Client: My target is an RNA polymerase sigma-70 region 2 domain-containing protein from a termite gut metagenome, possibly just one domain: MNKPVEQNNIAKLIAEYQPRLKAFIRQRVSNKEDVEDILQDVFYQLIKAAENTLNPIEQVTAWLYKVTRNTTYQSWNNKT

The starting nanobody, numbered sequentially like the target, is: EVQLVESGGGLVQAGGSLRLSCVASGITSGMKDNAWYRQPPGNERDWVATIIKDVTFYADSVKGRFTVSRDNAKNTLYLQMNSLEPEDTATYYCWDYIRDIWGQGTLVTVSS

How does it sit?

Consultant: It lies across the target's helices. Binder Ile52, Phe57 and Tyr97 cover a nonpolar patch of target Ile10, Ile14, Phe43 and Ile47, while binder Lys32, Lys53 and Arg99 pair with an acidic strip of target Asp37, Asp41 and Glu36, respectively. Every structure and outcome here is computed, with nothing measured.

Client: What does Tyr97→Gly do? That CDR3 ring rests against target Ile14 and Phe43.

Consultant: Predicted affinity rises, and this variant becomes the baseline. Gly97 gives up the ring contacts but makes a backbone hydrogen bond to target Gln18, while binder Ser29 and Lys32 gain hydrogen bonds to target Glu36 and Gln40. Tyrosine may fit poorly here, perhaps because it brings a hydroxyl to a nonpolar patch.

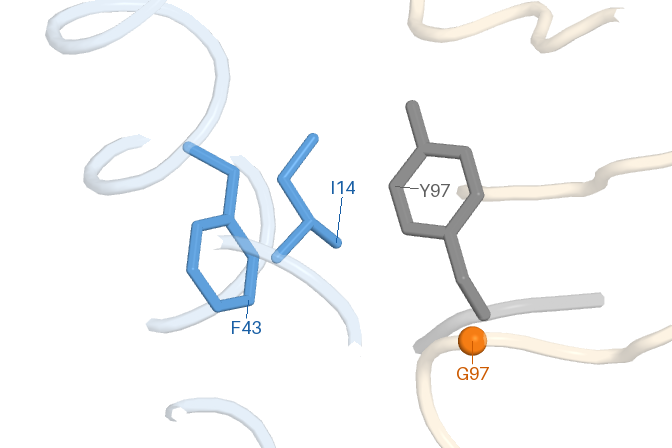
Tyr97→Gly beside target Ile14 and Phe43, with the old side chain gray, the new residue orange and target residues blue. These views use one predicted model apiece and draw its polar contacts as dashes; only those that persist from model to model count as bonds in the text.

Client: And Lys32→Ser/Lys53→Met? Binder Lys32 forms salt bridges with target Glu36 and Asp37, and Lys53 with target Asp41.

Consultant: This scores far below the baseline. The nanobody cannot be placed reliably, so its new contacts are unknown. Removing positive charges facing the acidic strip is a plausible cause.

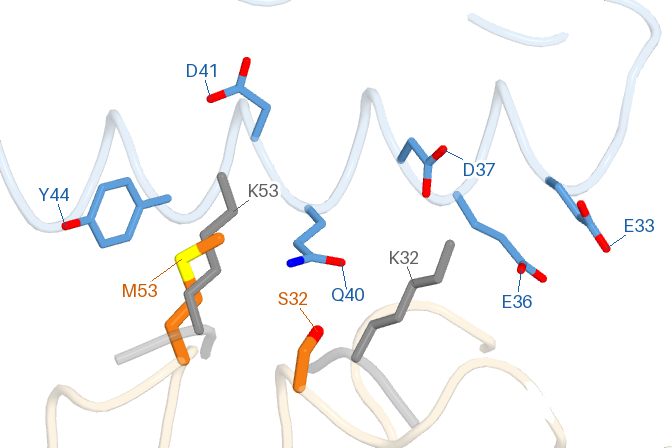
Lys32→Ser/Lys53→Met with target Glu36, Asp37 and Asp41.

Client: What about Lys53→Arg/Phe57→Leu in CDR2? Besides its salt bridge, Lys53 touches target Gln40 and Tyr44; Phe57 covers target Gln7, Ile10, Ala11 and Ile47.

Consultant: The pair is expected to help, and both mutations join the baseline. Arg53 keeps the bridge and also packs against target Asp41. Leu57 retains the ring's partners except target Ala11, so a smaller hydrophobic group seems sufficient. This variant alone cannot apportion the credit.

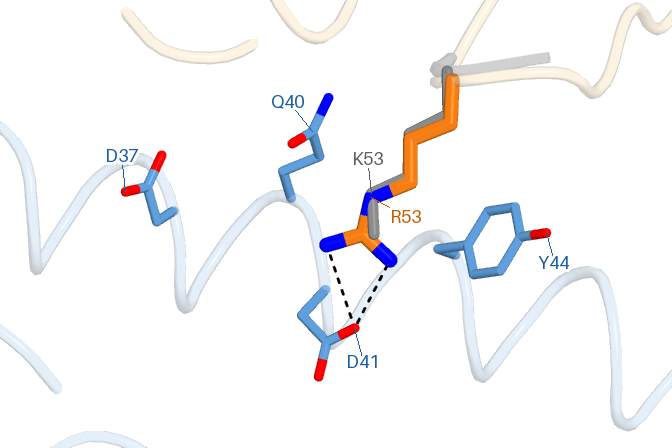
Lys53→Arg with target Gln40, Asp41 and Tyr44.

Client: How does Ser29→Arg/Arg53→Asn fare? Ser29, in CDR1, touches target Glu33 and hydrogen-bonds to target Glu36, while Arg53 pairs with target Asp41.

Consultant: Predicted affinity falls sharply. Arg29 gains a salt bridge to target Asp37, but Asn53, though hydrogen-bonded to target Gln40, loses the Asp41 pairing. Binder Lys32 and Val55 also lose contacts. A new charge elsewhere apparently fails to replace the one at 53.

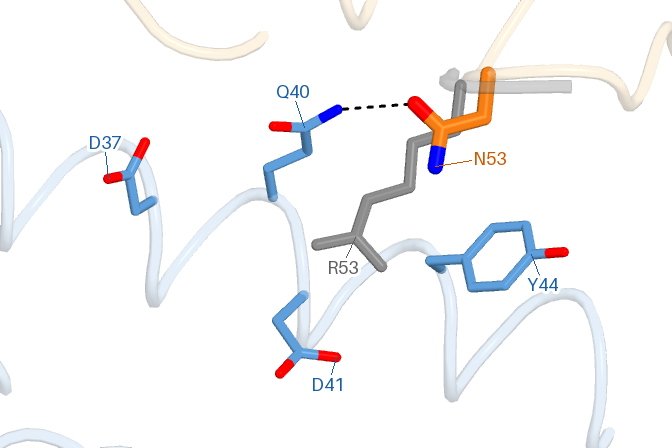
Arg53→Asn with target Gln40, Asp41 and Tyr44.

Client: Consider Val55→Thr/Arg99→Thr. Val55 lies against target Tyr44 and Ile47, and Arg99 bridges to target Glu36.

Consultant: These are expected to hurt badly, and no dependable binding arrangement emerges. One mutation adds a hydroxyl to a hydrophobic contact and the other removes a complementary charge; either could be responsible.

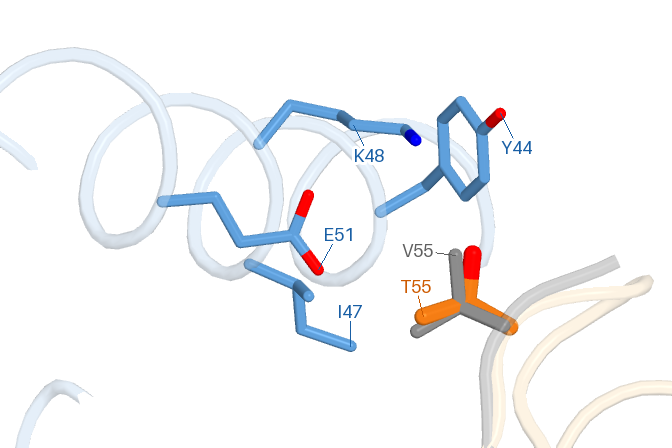
Val55→Thr overlaid on the baseline's pose, near target Tyr44 and Ile47.

Client: What of Arg53→Tyr alone, where arginine meets target Gln40, Asp41 and Tyr44?

Consultant: It lands far below the baseline, with the nanobody's placement uncertain. This isolates position 53 as sensitive, probably because a rigid, neutral ring cannot reproduce a flexible side chain's salt bridge.

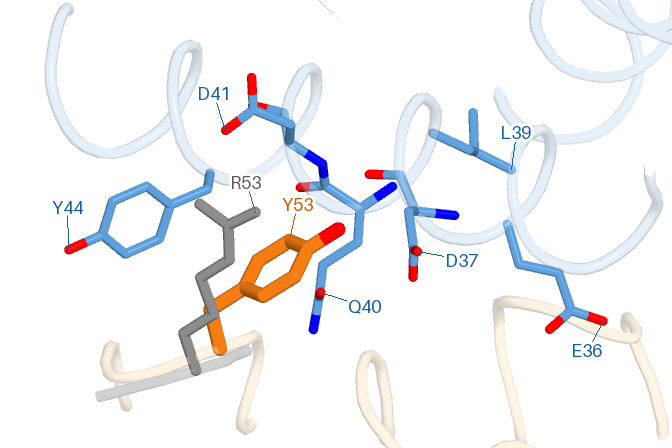
Arg53→Tyr overlaid on the baseline's pose, near target Gln40, Asp41 and Tyr44.

Client: And Asn34→Met? That CDR1 asparagine has no consistent contact with the target.

Consultant: Predicted affinity is essentially unchanged, so the baseline stays. Met34 finds no steady partner either. Binder Ile98 gains contact with target Phe43, while binder Ser29 and Lys32 lose hydrogen bonds, changes that may offset each other.

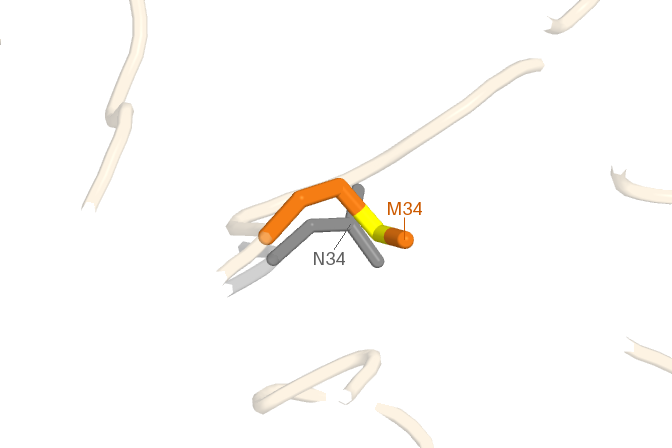
Asn34→Met, with no target residue near enough to draw.

Client: Suppose we take Arg53→Lys, keeping Leu57. The arginine lies along target Gln40 and Tyr44 and pairs with Asp41.

Consultant: The variant scores level with the baseline, which keeps arginine. Lysine makes the same salt bridge, so either long, positive side chain seems to serve. That points to Phe57→Leu as the likelier source of the earlier paired gain.

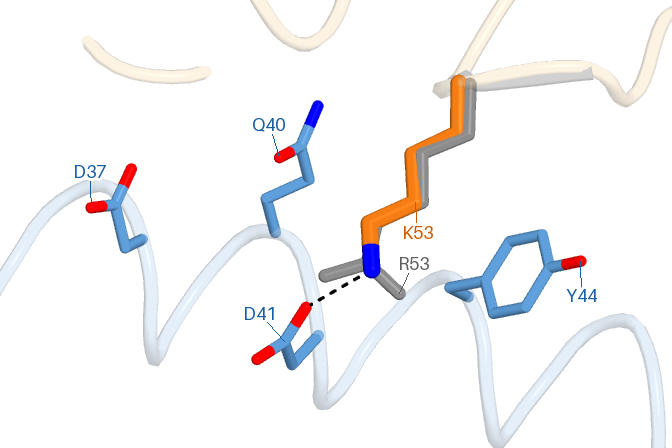
Arg53→Lys with target Gln40, Asp41 and Tyr44.

Client: What happens with Ile98→His/Asp100→Ser in CDR3? Ile98 nestles against target Glu36, Leu39 and Gln40, its backbone bonding to target Gln18 and Lys22. Asp100 only grazes that Gln18.

Consultant: There is a large fall in predicted affinity. His98 loses the contacts with target Lys22 and Gln40, and Ser100 remains peripheral. Histidine's flat ring may fit less well than isoleucine, though losing the charge at 100 could also matter.

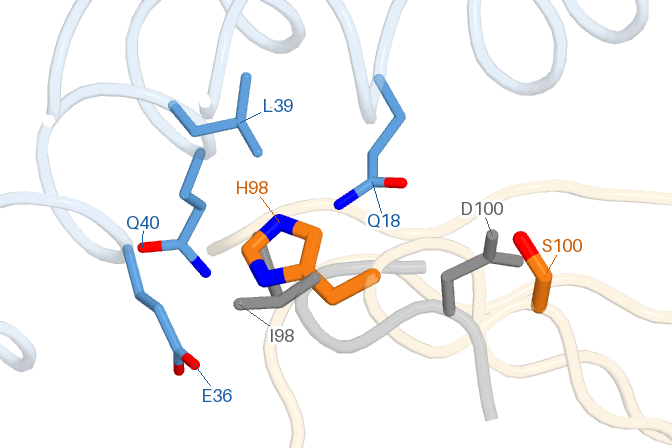
Ile98→His/Asp100→Ser with target Gln18, Glu36, Leu39 and Gln40.

Client: And Tyr58→Arg/Ile98→Asn? Tyr58 bonds to target Gln7 through its backbone, and Ile98 has the contacts just described.

Consultant: They score about even with the baseline and are not kept. Arg58 preserves the backbone bond. Asn98 retains target Lys22 and Glu36 but loses Gln18, Leu39 and Gln40. Binder Asp33 now bonds to target Gln18, and binder Ile52 reaches target Ile14 and Phe43, which may compensate. Position 98 therefore need not always be hydrophobic.

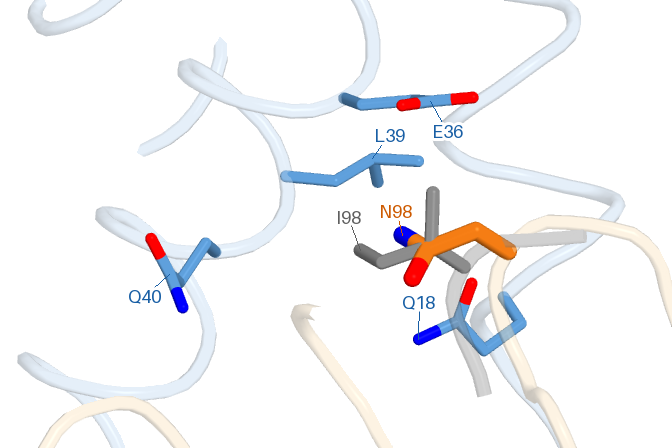
Ile98→Asn with target Gln18, Glu36, Leu39 and Gln40.

Client: How about Ile52→Val/Asp100→Pro? Ile52 leans on target Tyr44 and Ile47, while Asp100 skims target Gln18.

Consultant: This is expected to hurt. Both new residues keep those partners, but binder Lys32 loses its bridge to target Glu36, and binder Ile98 leaves target Gln40. Proline might reshape CDR3, or valine might fill less space; the contacts do not settle it.

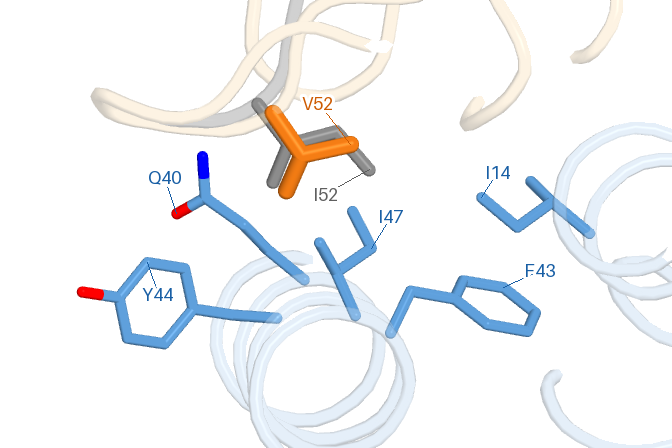
Ile52→Val with target Phe43, Tyr44 and Ile47.

Client: What does Arg99→Tyr/Asp100→Ser give? Arg99 pairs with target Glu36, and Asp100 hardly reaches target Gln18.

Consultant: Predicted affinity falls steeply. Tyr99 offers target Glu36 a hydrogen bond in place of the salt bridge, and Ser100 stays marginal. Lost charge pairing is a likely reason, but Asp100→Ser also appears in the histidine variant and cannot be cleared.

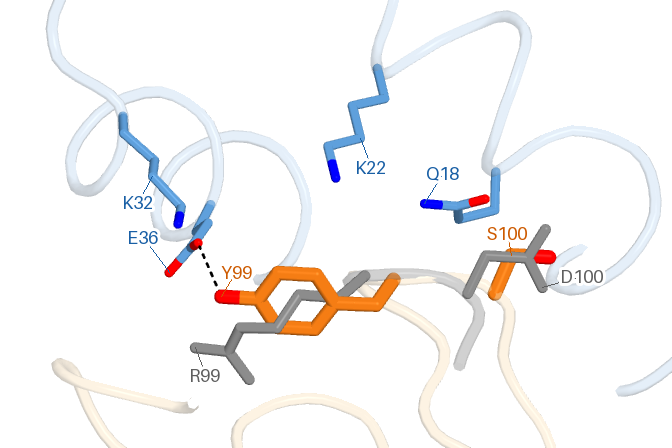
Arg99→Tyr/Asp100→Ser with target Gln18, Lys22 and Glu36.

Client: And Asp54→Arg? This CDR2 aspartate hydrogen-bonds to target Tyr44.

Consultant: It scores far below the baseline and yields no trustworthy pose. Aspartate can accept a hydrogen bond from the tyrosine hydroxyl, whereas arginine is a bulky donor and might also repel neighbouring binder Arg53.

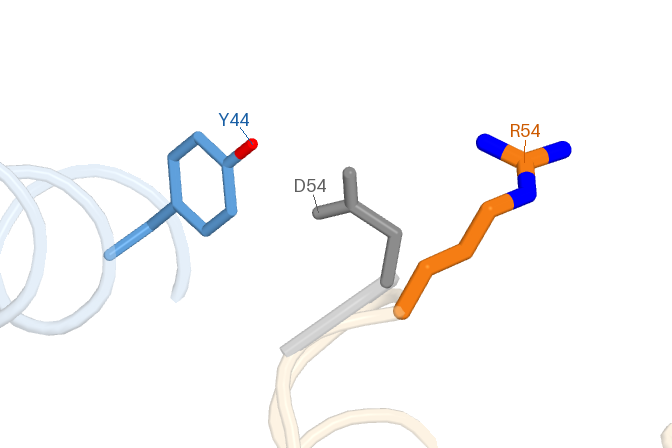
Asp54→Arg overlaid on the baseline's pose, beside target Tyr44.

Client: Take Ser29→Ile/Leu57→Asp. Ser29 contacts target Glu33 and Glu36; Leu57 sits against target Gln7, Ile10 and Ile47.

Consultant: Together they are expected to hurt greatly, and the modelled complex is too uncertain to read. Burying a carboxylate against isoleucines is usually costly, so I suspect Asp57, although Ile29 also removes a hydrogen-bonding group.

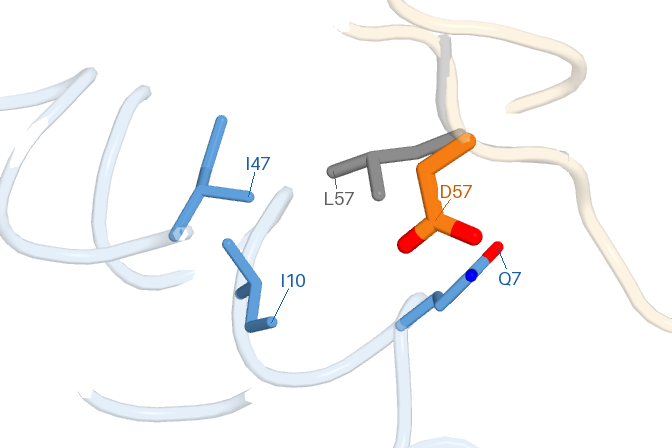
Leu57→Asp overlaid on the baseline's pose, near target Gln7, Ile10 and Ile47.

Client: What about Ser29→Lys/Arg99→Trp? Both old residues engage target Glu36, by hydrogen bond and salt bridge respectively.

Consultant: Predicted affinity falls a long way. Lys29 touches target Glu33 without forming a bridge, and Trp99 merely brushes target Gln18, Lys22 and Glu36. Depriving that glutamate of both partners probably contributes.

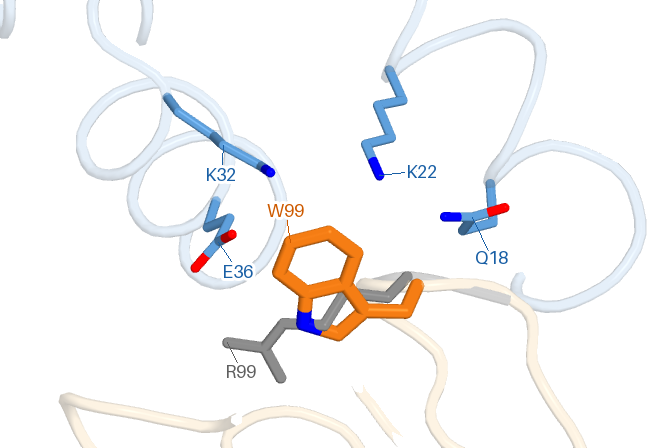
Arg99→Trp with target Gln18, Lys22 and Glu36.

Client: And Asp33→Tyr/Gly97→Phe? Binder Asp33 touches target Gln40, and Gly97 bonds through its backbone to target Gln18.

Consultant: This scores above the baseline and replaces it. Tyr33 rests on target Gln40 and hydrogen-bonds to its backbone. Phe97 keeps the Gln18 bond while covering target Ile14 and Phe43, although binder Ser29 loses its contacts. A ring without a hydroxyl may suit this patch, consistent with the earlier gain from removing tyrosine, but neither mutation is isolated.

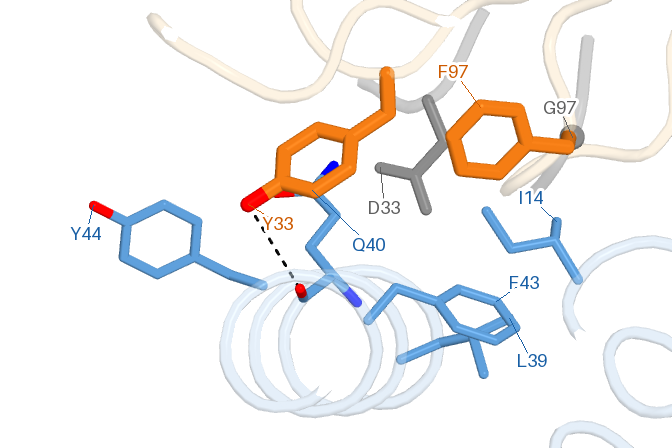
Asp33→Tyr/Gly97→Phe with target Ile14, Gln40 and Phe43.

Client: Which design comes out best overall?

Consultant: That variant, which scores far above the start and differs from it by Asp33→Tyr/Lys53→Arg/Phe57→Leu/Tyr97→Phe: EVQLVESGGGLVQAGGSLRLSCVASGITSGMKYNAWYRQPPGNERDWVATIIRDVTLYADSVKGRFTVSRDNAKNTLYLQMNSLEPEDTATYYCWDFIRDIWGQGTLVTVSS

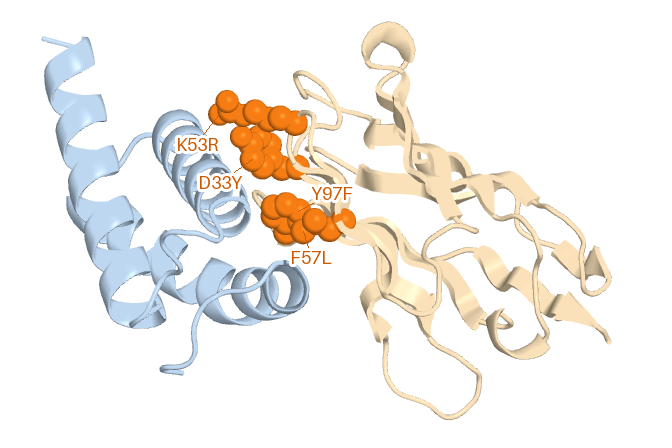
The final complex, with the target pale blue, the binder pale orange and side chains that differ from the start as orange spheres.

Client: So what does this target want from a binder?

Consultant: The predictions favor hydrophobic coverage bordered by well-placed charges. Binder Ile52, Val55, Leu57 and Phe97 cover target Ile10, Ile14, Phe43, Tyr44 and Ile47. Binder Tyr33 and Ile98 meet target Gln40, while the CDR3 backbone bonds to target Gln18 and Lys22.

The clearest preference is arginine or lysine at binder position 53, facing target Asp41. Keeping binder Asp54 is favored over arginine there. Binder Arg99, opposite target Glu36, also looks worth keeping, though that evidence comes only from paired mutations. Avoid neutral replacements at 53 and 99, be wary of polar or charged groups at 55 and 57, and do not assume that positive charge helps everywhere simply because the target has an acidic strip.